# Design review: a minibinder for leucyl/phenylalanyl-tRNA--protein transferase

The starting design is an 85-residue minibinder that lies across bacterial leucyl/phenylalanyl-tRNA--protein transferase. All structures and outcomes here come from computation, not from experiment.

Target: MTRTILSPELLLNAYRQGIFPMADERGEIGWYEPLRRAIIPLDERFHVPRRLARTVRAGVFTVTFDTAFEEVIRGCAEPAPGRETTWISPEIIRAYTELHRLGYAHSVECWRDGQLAGGLYGVAIGGLFAGESMFHRVRDASKVALVHLVERLRHGGFVLLDSQFIVGPHMLQFGTIEIPRSEYHRLLRQALAVRAVW

Starting design: FEIETLYDQFKRLAKRFLKALKKYKKNKSKETLARMEEIYVKMEYIYEILKNNPKSFDITPEELKEMKKILKKFKKELKEIKKNQ

A model of the two together, with the target as the first chain:
């Protein structure tokens, strides 16, 4: 049995085409391109619920970027209540850690009491950020990470935040929308021409 | 890229579960039971994605109903096996 090797070139080429990978139960890579795509708006449509905004302002978490990428992606791969499995295989961890070393993949870390409380990771190409996964060990940590991600993306001149599909209805509170694949491709082409700064 | 669908993956997993169940009934291997549990959990995860994104993945209400039936059947099989351990 020959497993797919996820090179940086293969992964970046897939994202530029609106395609993303997920691992099956055997660790084999499948490639997906849904008929409608979930995105999180980076403009005024992005909403932060009032309670979450208070948590962010209170500084409950210390937030960092790119300081613990491998810990974050491994946290996203861990079984959790309500999520007993993930699509993140050992090969995906290896491949995205390599993308991180090359400057394409990034993480947001939320720390509390010196411990990783939650975070997210994704891939940046031009003005696109493809949000890959998030996790929390402490309530709200992943949502705080998302708020800080959007702030950073705005300041860096990013124009498209991809979330692939809606993982659960709670994501709608941030203004997440589904758009047709054809509209996603138009936005993606525009985003790839932008020189955003992480 | 060969583009896959999550519904095809769900169907493939169902076949793998039934094959593993047949093996388990012959040999009662702990490794086979662990495999069945992994397959079931992955099928549940796929079902939740499809339920939350039916238009994105072109899933009908009838297909969701069929998947839920299969999951209930497989859960019952796993419960019976564990009850007899």

At the binder's N-terminus, F1 and I3 rest on target I19 and W31, and E4 pairs backbones with W31. The first helix reaches target Y32 and E25, while the second runs along target E84, T85 and W87 toward F165. The loop that follows meets target P34, L35 and R36. Mutated positions always belong to the binder.

## The first helix and its neighbors

The first mutant changes Q to L at position 9 and K to R at position 55. Q9 hydrogen-bonds to target Y32, and K55 lies against target R36. The pair is predicted to improve binding and becomes the current lead. L9 now packs on target W87, R55 stays beside R36, and binder R16 gains a salt bridge to target D24. Covering tryptophan with leucine may repay the lost hydrogen bond, though neither mutation is tested alone.

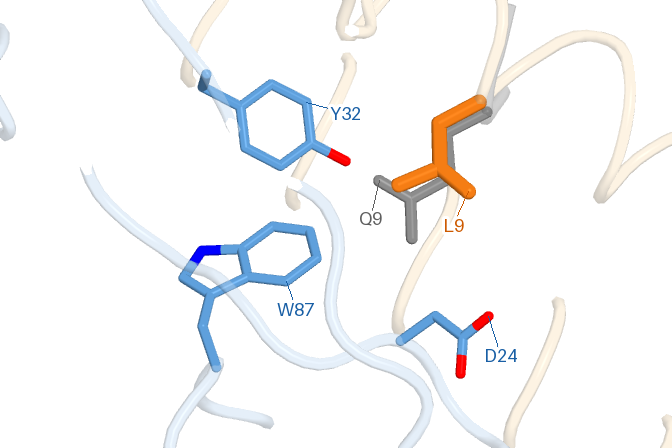
Q to L at position 9 near target D24, Y32 and W87, with the old side chain gray, the new one orange and target residues blue. Dashes in these pictures mark polar contacts in a single prediction; some don't hold up in repeat predictions, and the text doesn't count them.

Next come L to Y at position 13, E to A at position 38 and R to P at position 55. L13 grazes target E25, E38 packs on it, and R55 touches target R36. Together they are predicted to impair binding severely. No reliable pose emerges, so contacts cannot explain the loss, although proline could distort the loop.

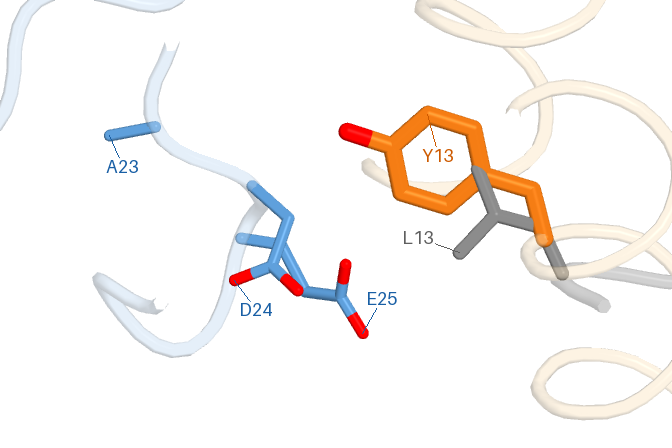
L to Y at position 13, beside target A23, D24 and E25.

Another mutant combines E to Y at position 4 with L to W at position 9, replacing side chains that touch target Y32 and W87 respectively. The prediction is impaired binding. Y4 keeps the backbone pairing, but W9 leaves W87 for target D24 and E25, and binder R16 loses its bridge to D24. Tryptophan may be too large for leucine's place.

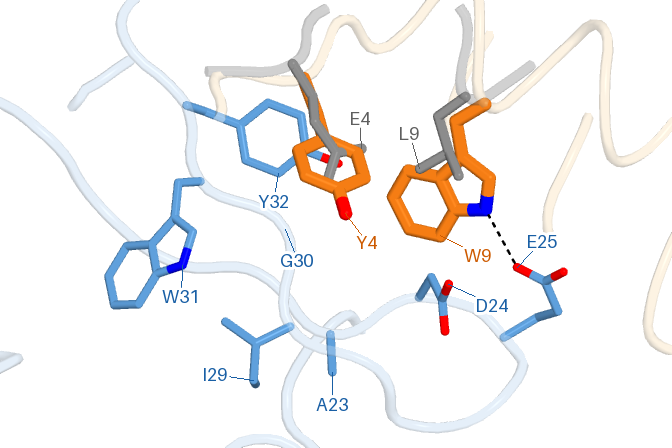
E to Y at position 4 and L to W at position 9, with target D24, E25, W31 and Y32.

E to Y at position 4, over target Y32, is then paired with I to W at position 49, where isoleucine packs on target F165. This is predicted to impair binding greatly. W49 turns to target M22 and W87, while binder I3 loses target W31 and binder N53 stops packing on target I166. The added bulk may unseat both ends of the interface.

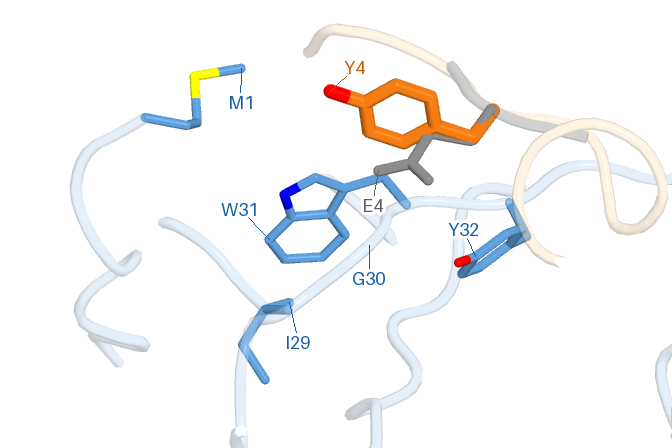
E to Y at position 4, alongside target G30, W31 and Y32.

## Around target E25 and W87

The second helix takes K to F at position 42 and I to V at position 46. K42 touches target E25, T85 and W87, hydrogen-bonding to T85 and the T86 backbone, and I46 touches W87. Binding is predicted to improve, making this the current lead. F42 packs on target D24, E25 and T85, while V46 has no stable contact. A broad ring may fill this space better than lysine, even without hydrogen bonds.

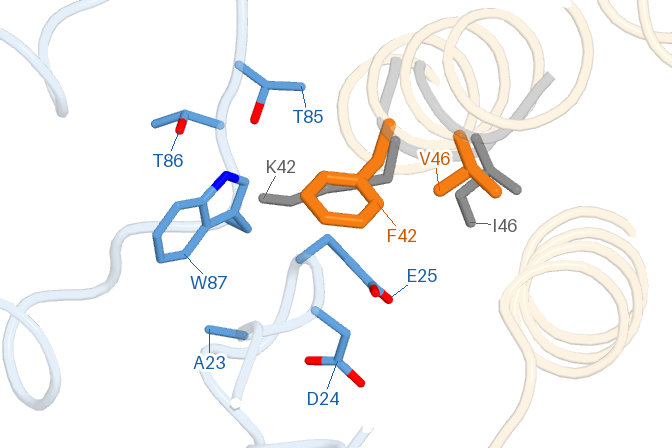
K to F at position 42 and I to V at position 46, among target D24, E25, T85 and W87.

The following mutant carries L to F at position 13, R to L at position 16 and F to S at position 57. L13 touches target E25, R16 forms salt bridges with target D24 and E25, and F57 packs on target P34 and F165. The set is predicted to impair binding sharply. Its placement is uncertain, but removing both charge pairing and aromatic packing is a plausible cause.

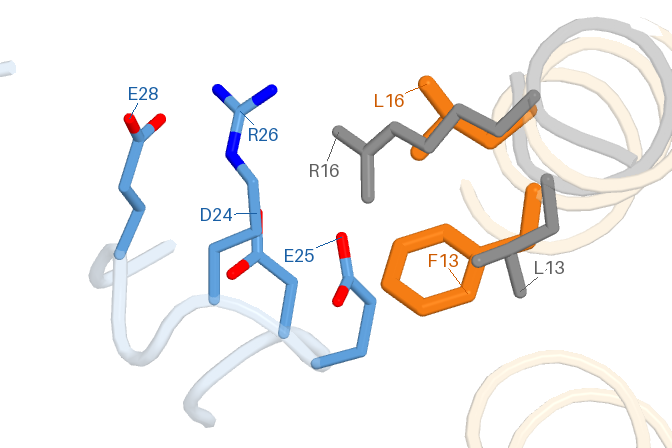
R to L at position 16 and L to F at position 13, near target D24, E25 and R26.

E to A at position 2 and E to K at position 4 accompany R to L at position 35. E2 skims target W31, E4 pairs with its backbone, and R35 forms a salt bridge with target E25. Predicted binding is heavily impaired. The backbone pairing survives, but L35 makes no lasting contact and binder R16 loses its bridge to target D24. Weaker pairing with the acidic loop may contribute.

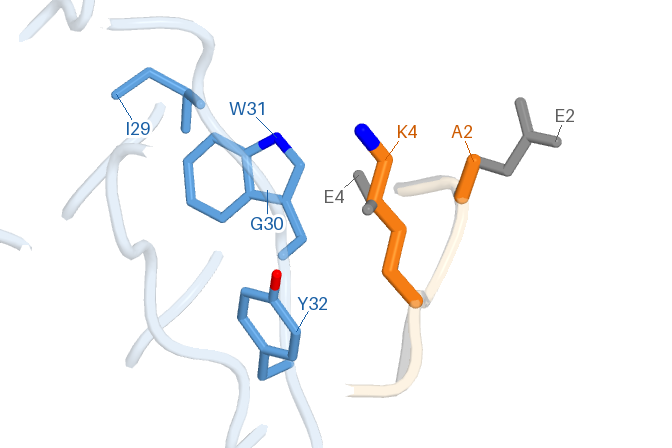
E to K at position 4 and E to A at position 2, by target G30, W31 and Y32.

Y to R at position 45 is tried with R to K at position 55. Y45 covers target T85, T86 and W87, and R55 lies on target R36. These mutations are predicted to impair binding. K55 still touches R36. R45 hydrogen-bonds to the T85 backbone but approaches target R83, where like charges probably repel.

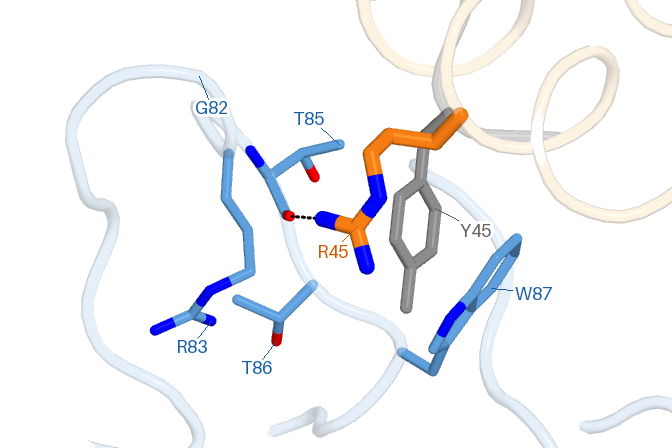
Y to R at position 45, facing target R83, T85, T86 and W87.

## The N-terminus and the loop after the second helix

One mutant joins F to R at position 1, E to Q at position 4 and L to W at position 13. F1 nestles among target L10, A14, Q17, I19 and W31, E4 touches target Y32, and L13 touches target E25. The combination is predicted to impair binding markedly, and no dependable pose results. Placing a charge in F1's largely nonpolar site is one possible reason.

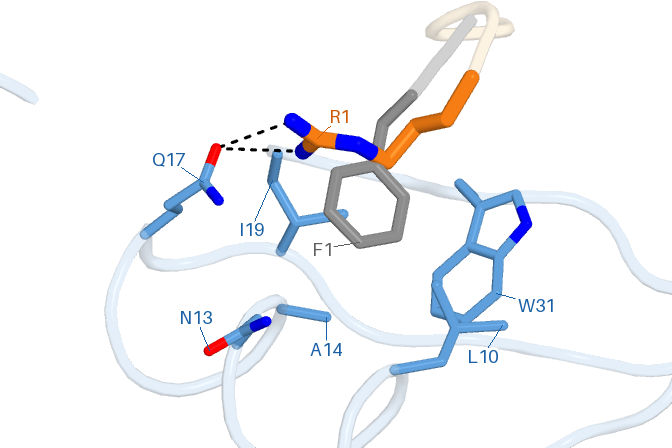
F to R at position 1, among target L10, A14, I19 and W31.

The next has R to W at position 16, N to Q at position 53 and R to F at position 55. R16 bridges to target D24 and E25, N53 hydrogen-bonds to the target I166 backbone, and R55 touches target R36. Binding is predicted to be severely impaired. The model cannot place this binder with confidence, leaving the cause open, though tryptophan cannot replace a salt bridge.

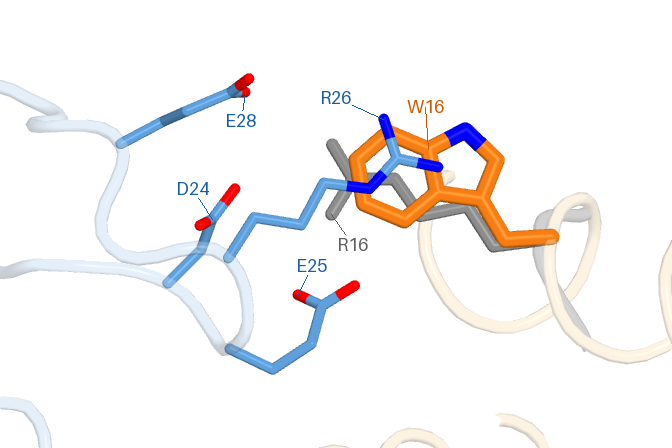
R to W at position 16, overlaid on the current lead's pose near target D24, E25 and R26.

Within the loop, R to D at position 55 and F to Y at position 57 alter the residues against target R36 and against target P34 and F165. They are predicted to impair binding greatly, with no trustworthy pose. Aspartate might be repelled by target E178, or the tyrosine hydroxyl might not fit.

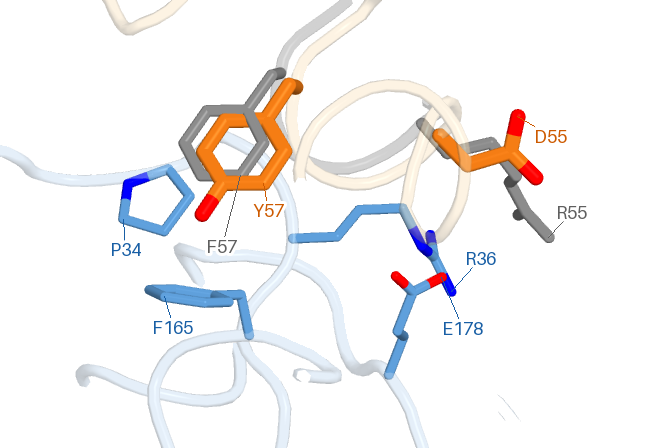
F to Y at position 57 and R to D at position 55, overlaid on the current lead's pose with target P34, R36, F165 and E178.

R to K at position 16 and N to Q at position 53 keep the chemical class of the residues meeting target D24 and E25 and the target I166 backbone. They are predicted to impair binding sharply, and the pose is unresolved. Side-chain reach and shape may matter at either site.

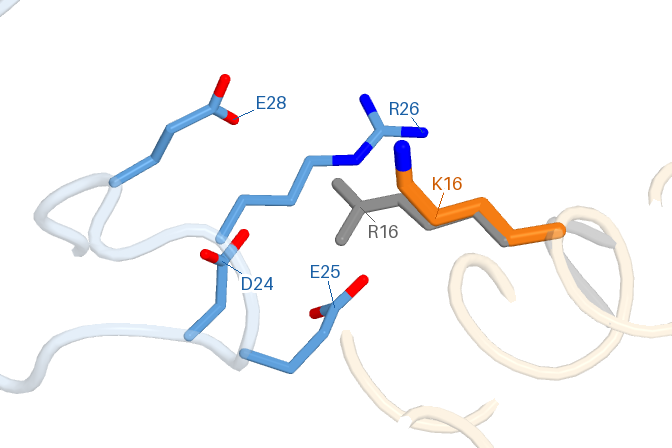
R to K at position 16, overlaid on the current lead's pose beside target D24, E25 and R26.

F to M at position 1 comes with S to I at position 56. F1 occupies the site by target I19 and W31, and S56 hydrogen-bonds to target E178 and the target L35 and R36 backbones. The prediction is strongly impaired binding. M1 retains only target A14 and W31, while I56 adds packing but loses the hydrogen bond to E178. Either loss could be responsible.

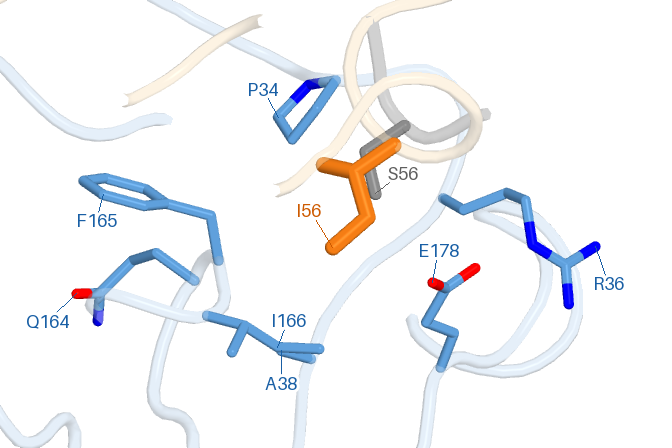
S to I at position 56, with target P34, R36, F165 and E178.

## The second helix and flanking contacts

E to K at position 38, V to Y at position 41 and Y to L at position 45 come together. E38 brushes target E25, V41 packs on target E84 and T85, and Y45 covers target T85, T86 and W87. This mutant is predicted to improve binding and takes over as the current lead. K38 hydrogen-bonds to the E25 backbone, Y41 and L45 keep their predecessors' partners, and binder F42 gains W87, although binder R35 loses its salt bridge. Swapping an acid for a base near E25 probably helps, as may the repacking.

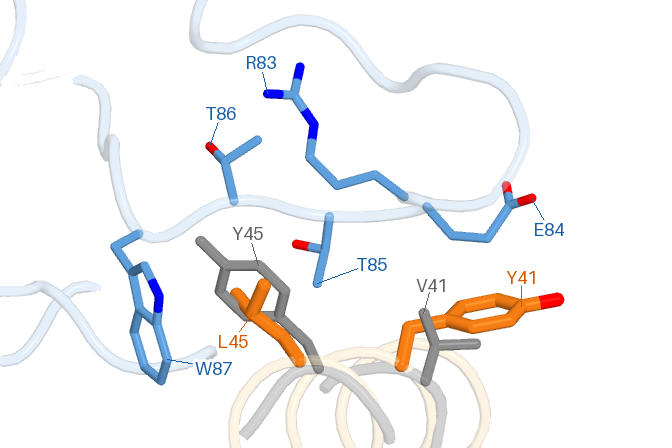
Y to L at position 45 and V to Y at position 41, against target E84, T85, T86 and W87.

F to Q at position 42 and F to E at position 57 replace the ring between target E25 and W87 and the ring on target P34 and F165. They are predicted to impair binding substantially. Q42 hydrogen-bonds to the target A23 and E25 backbones but leaves T85 and T86, and E57 shifts to target L35 and R36. The new contacts apparently cannot compensate for lost aromatic packing.

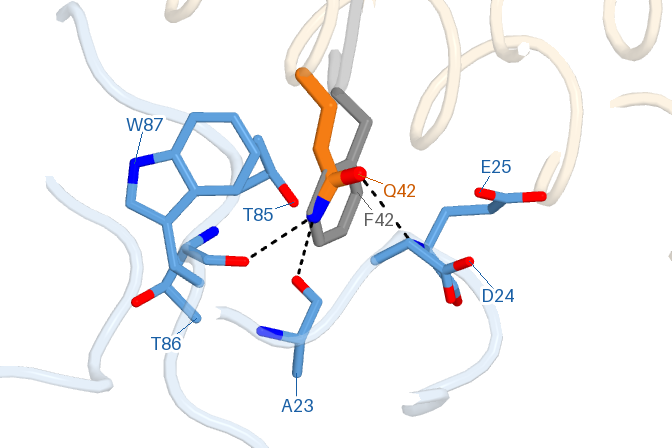
F to Q at position 42, near target A23, E25, T85 and W87.

L to K at position 6, against target Y32, is combined with I to A at position 39, against target E25. Binding is predicted to be impaired. K6 stays on Y32, but A39 hardly reaches E25 and binder K38 loses its hydrogen bond. Isoleucine may help seat this stretch of helix.

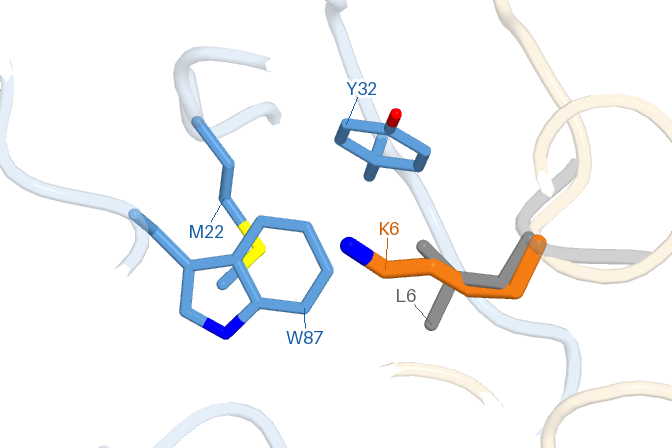
L to K at position 6, with target M22, Y32 and W87.

F to L at position 42 is paired with N to D at position 53. F42 spans target D24, E25 and T85 through W87, while N53 packs on target F165 and I166. A large impairment of binding is predicted. L42 reaches only D24 and E25. D53 keeps the hydrogen bond to the I166 backbone but loses its packing and sits near target E178, suggesting repulsion alongside poorer filling.

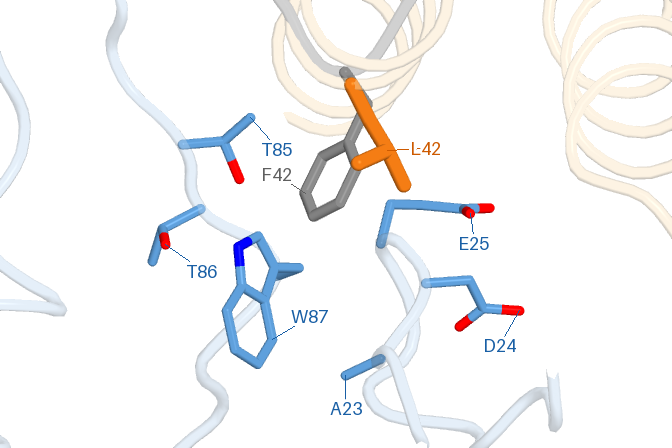
F to L at position 42, between target D24, E25, T85 and W87.

## What the target wants

The best design is the lead carrying L9, K38, Y41, F42, L45, V46 and R55. It is predicted to bind far better than the start, with a confidently modelled interface.

Final design: FEIETLYDLFKRLAKRFLKALKKYKKNKSKETLARMEKIYYFMELVYEILKNNPRSFDITPEELKEMKKILKKFKKELKEIKKNQ

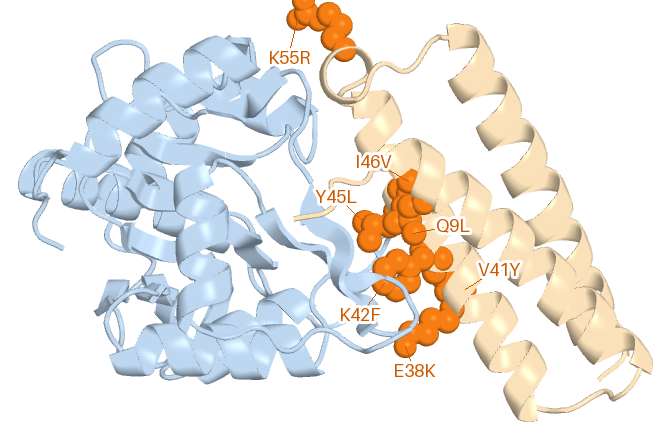
The final complex, with the target pale blue, the binder pale orange and side chains that differ from the start as orange spheres.

Because mutations were always combined, individual preferences remain inferences. The predictions favor phenylalanine at binder positions 1, 42 and 57, filling the target sites by I19 and W31, between E25 and W87, and by P34 and F165. Around target W87 they favor medium-sized nonpolar residues: L9, L45, V46 and I49. The acidic target pair D24 and E25 suits binder R16 and K38, supported by I39.

The predictions also favor keeping binder E4 paired with target W31, binder N53 on the target I166 backbone, and binder R55 and S56 engaging target E178 by a salt bridge and a hydrogen bond. They argue against tryptophan at positions 9 and 49, aromatics at 13, arginine at 45 near target R83, and acids at 53 or 55 near target E178.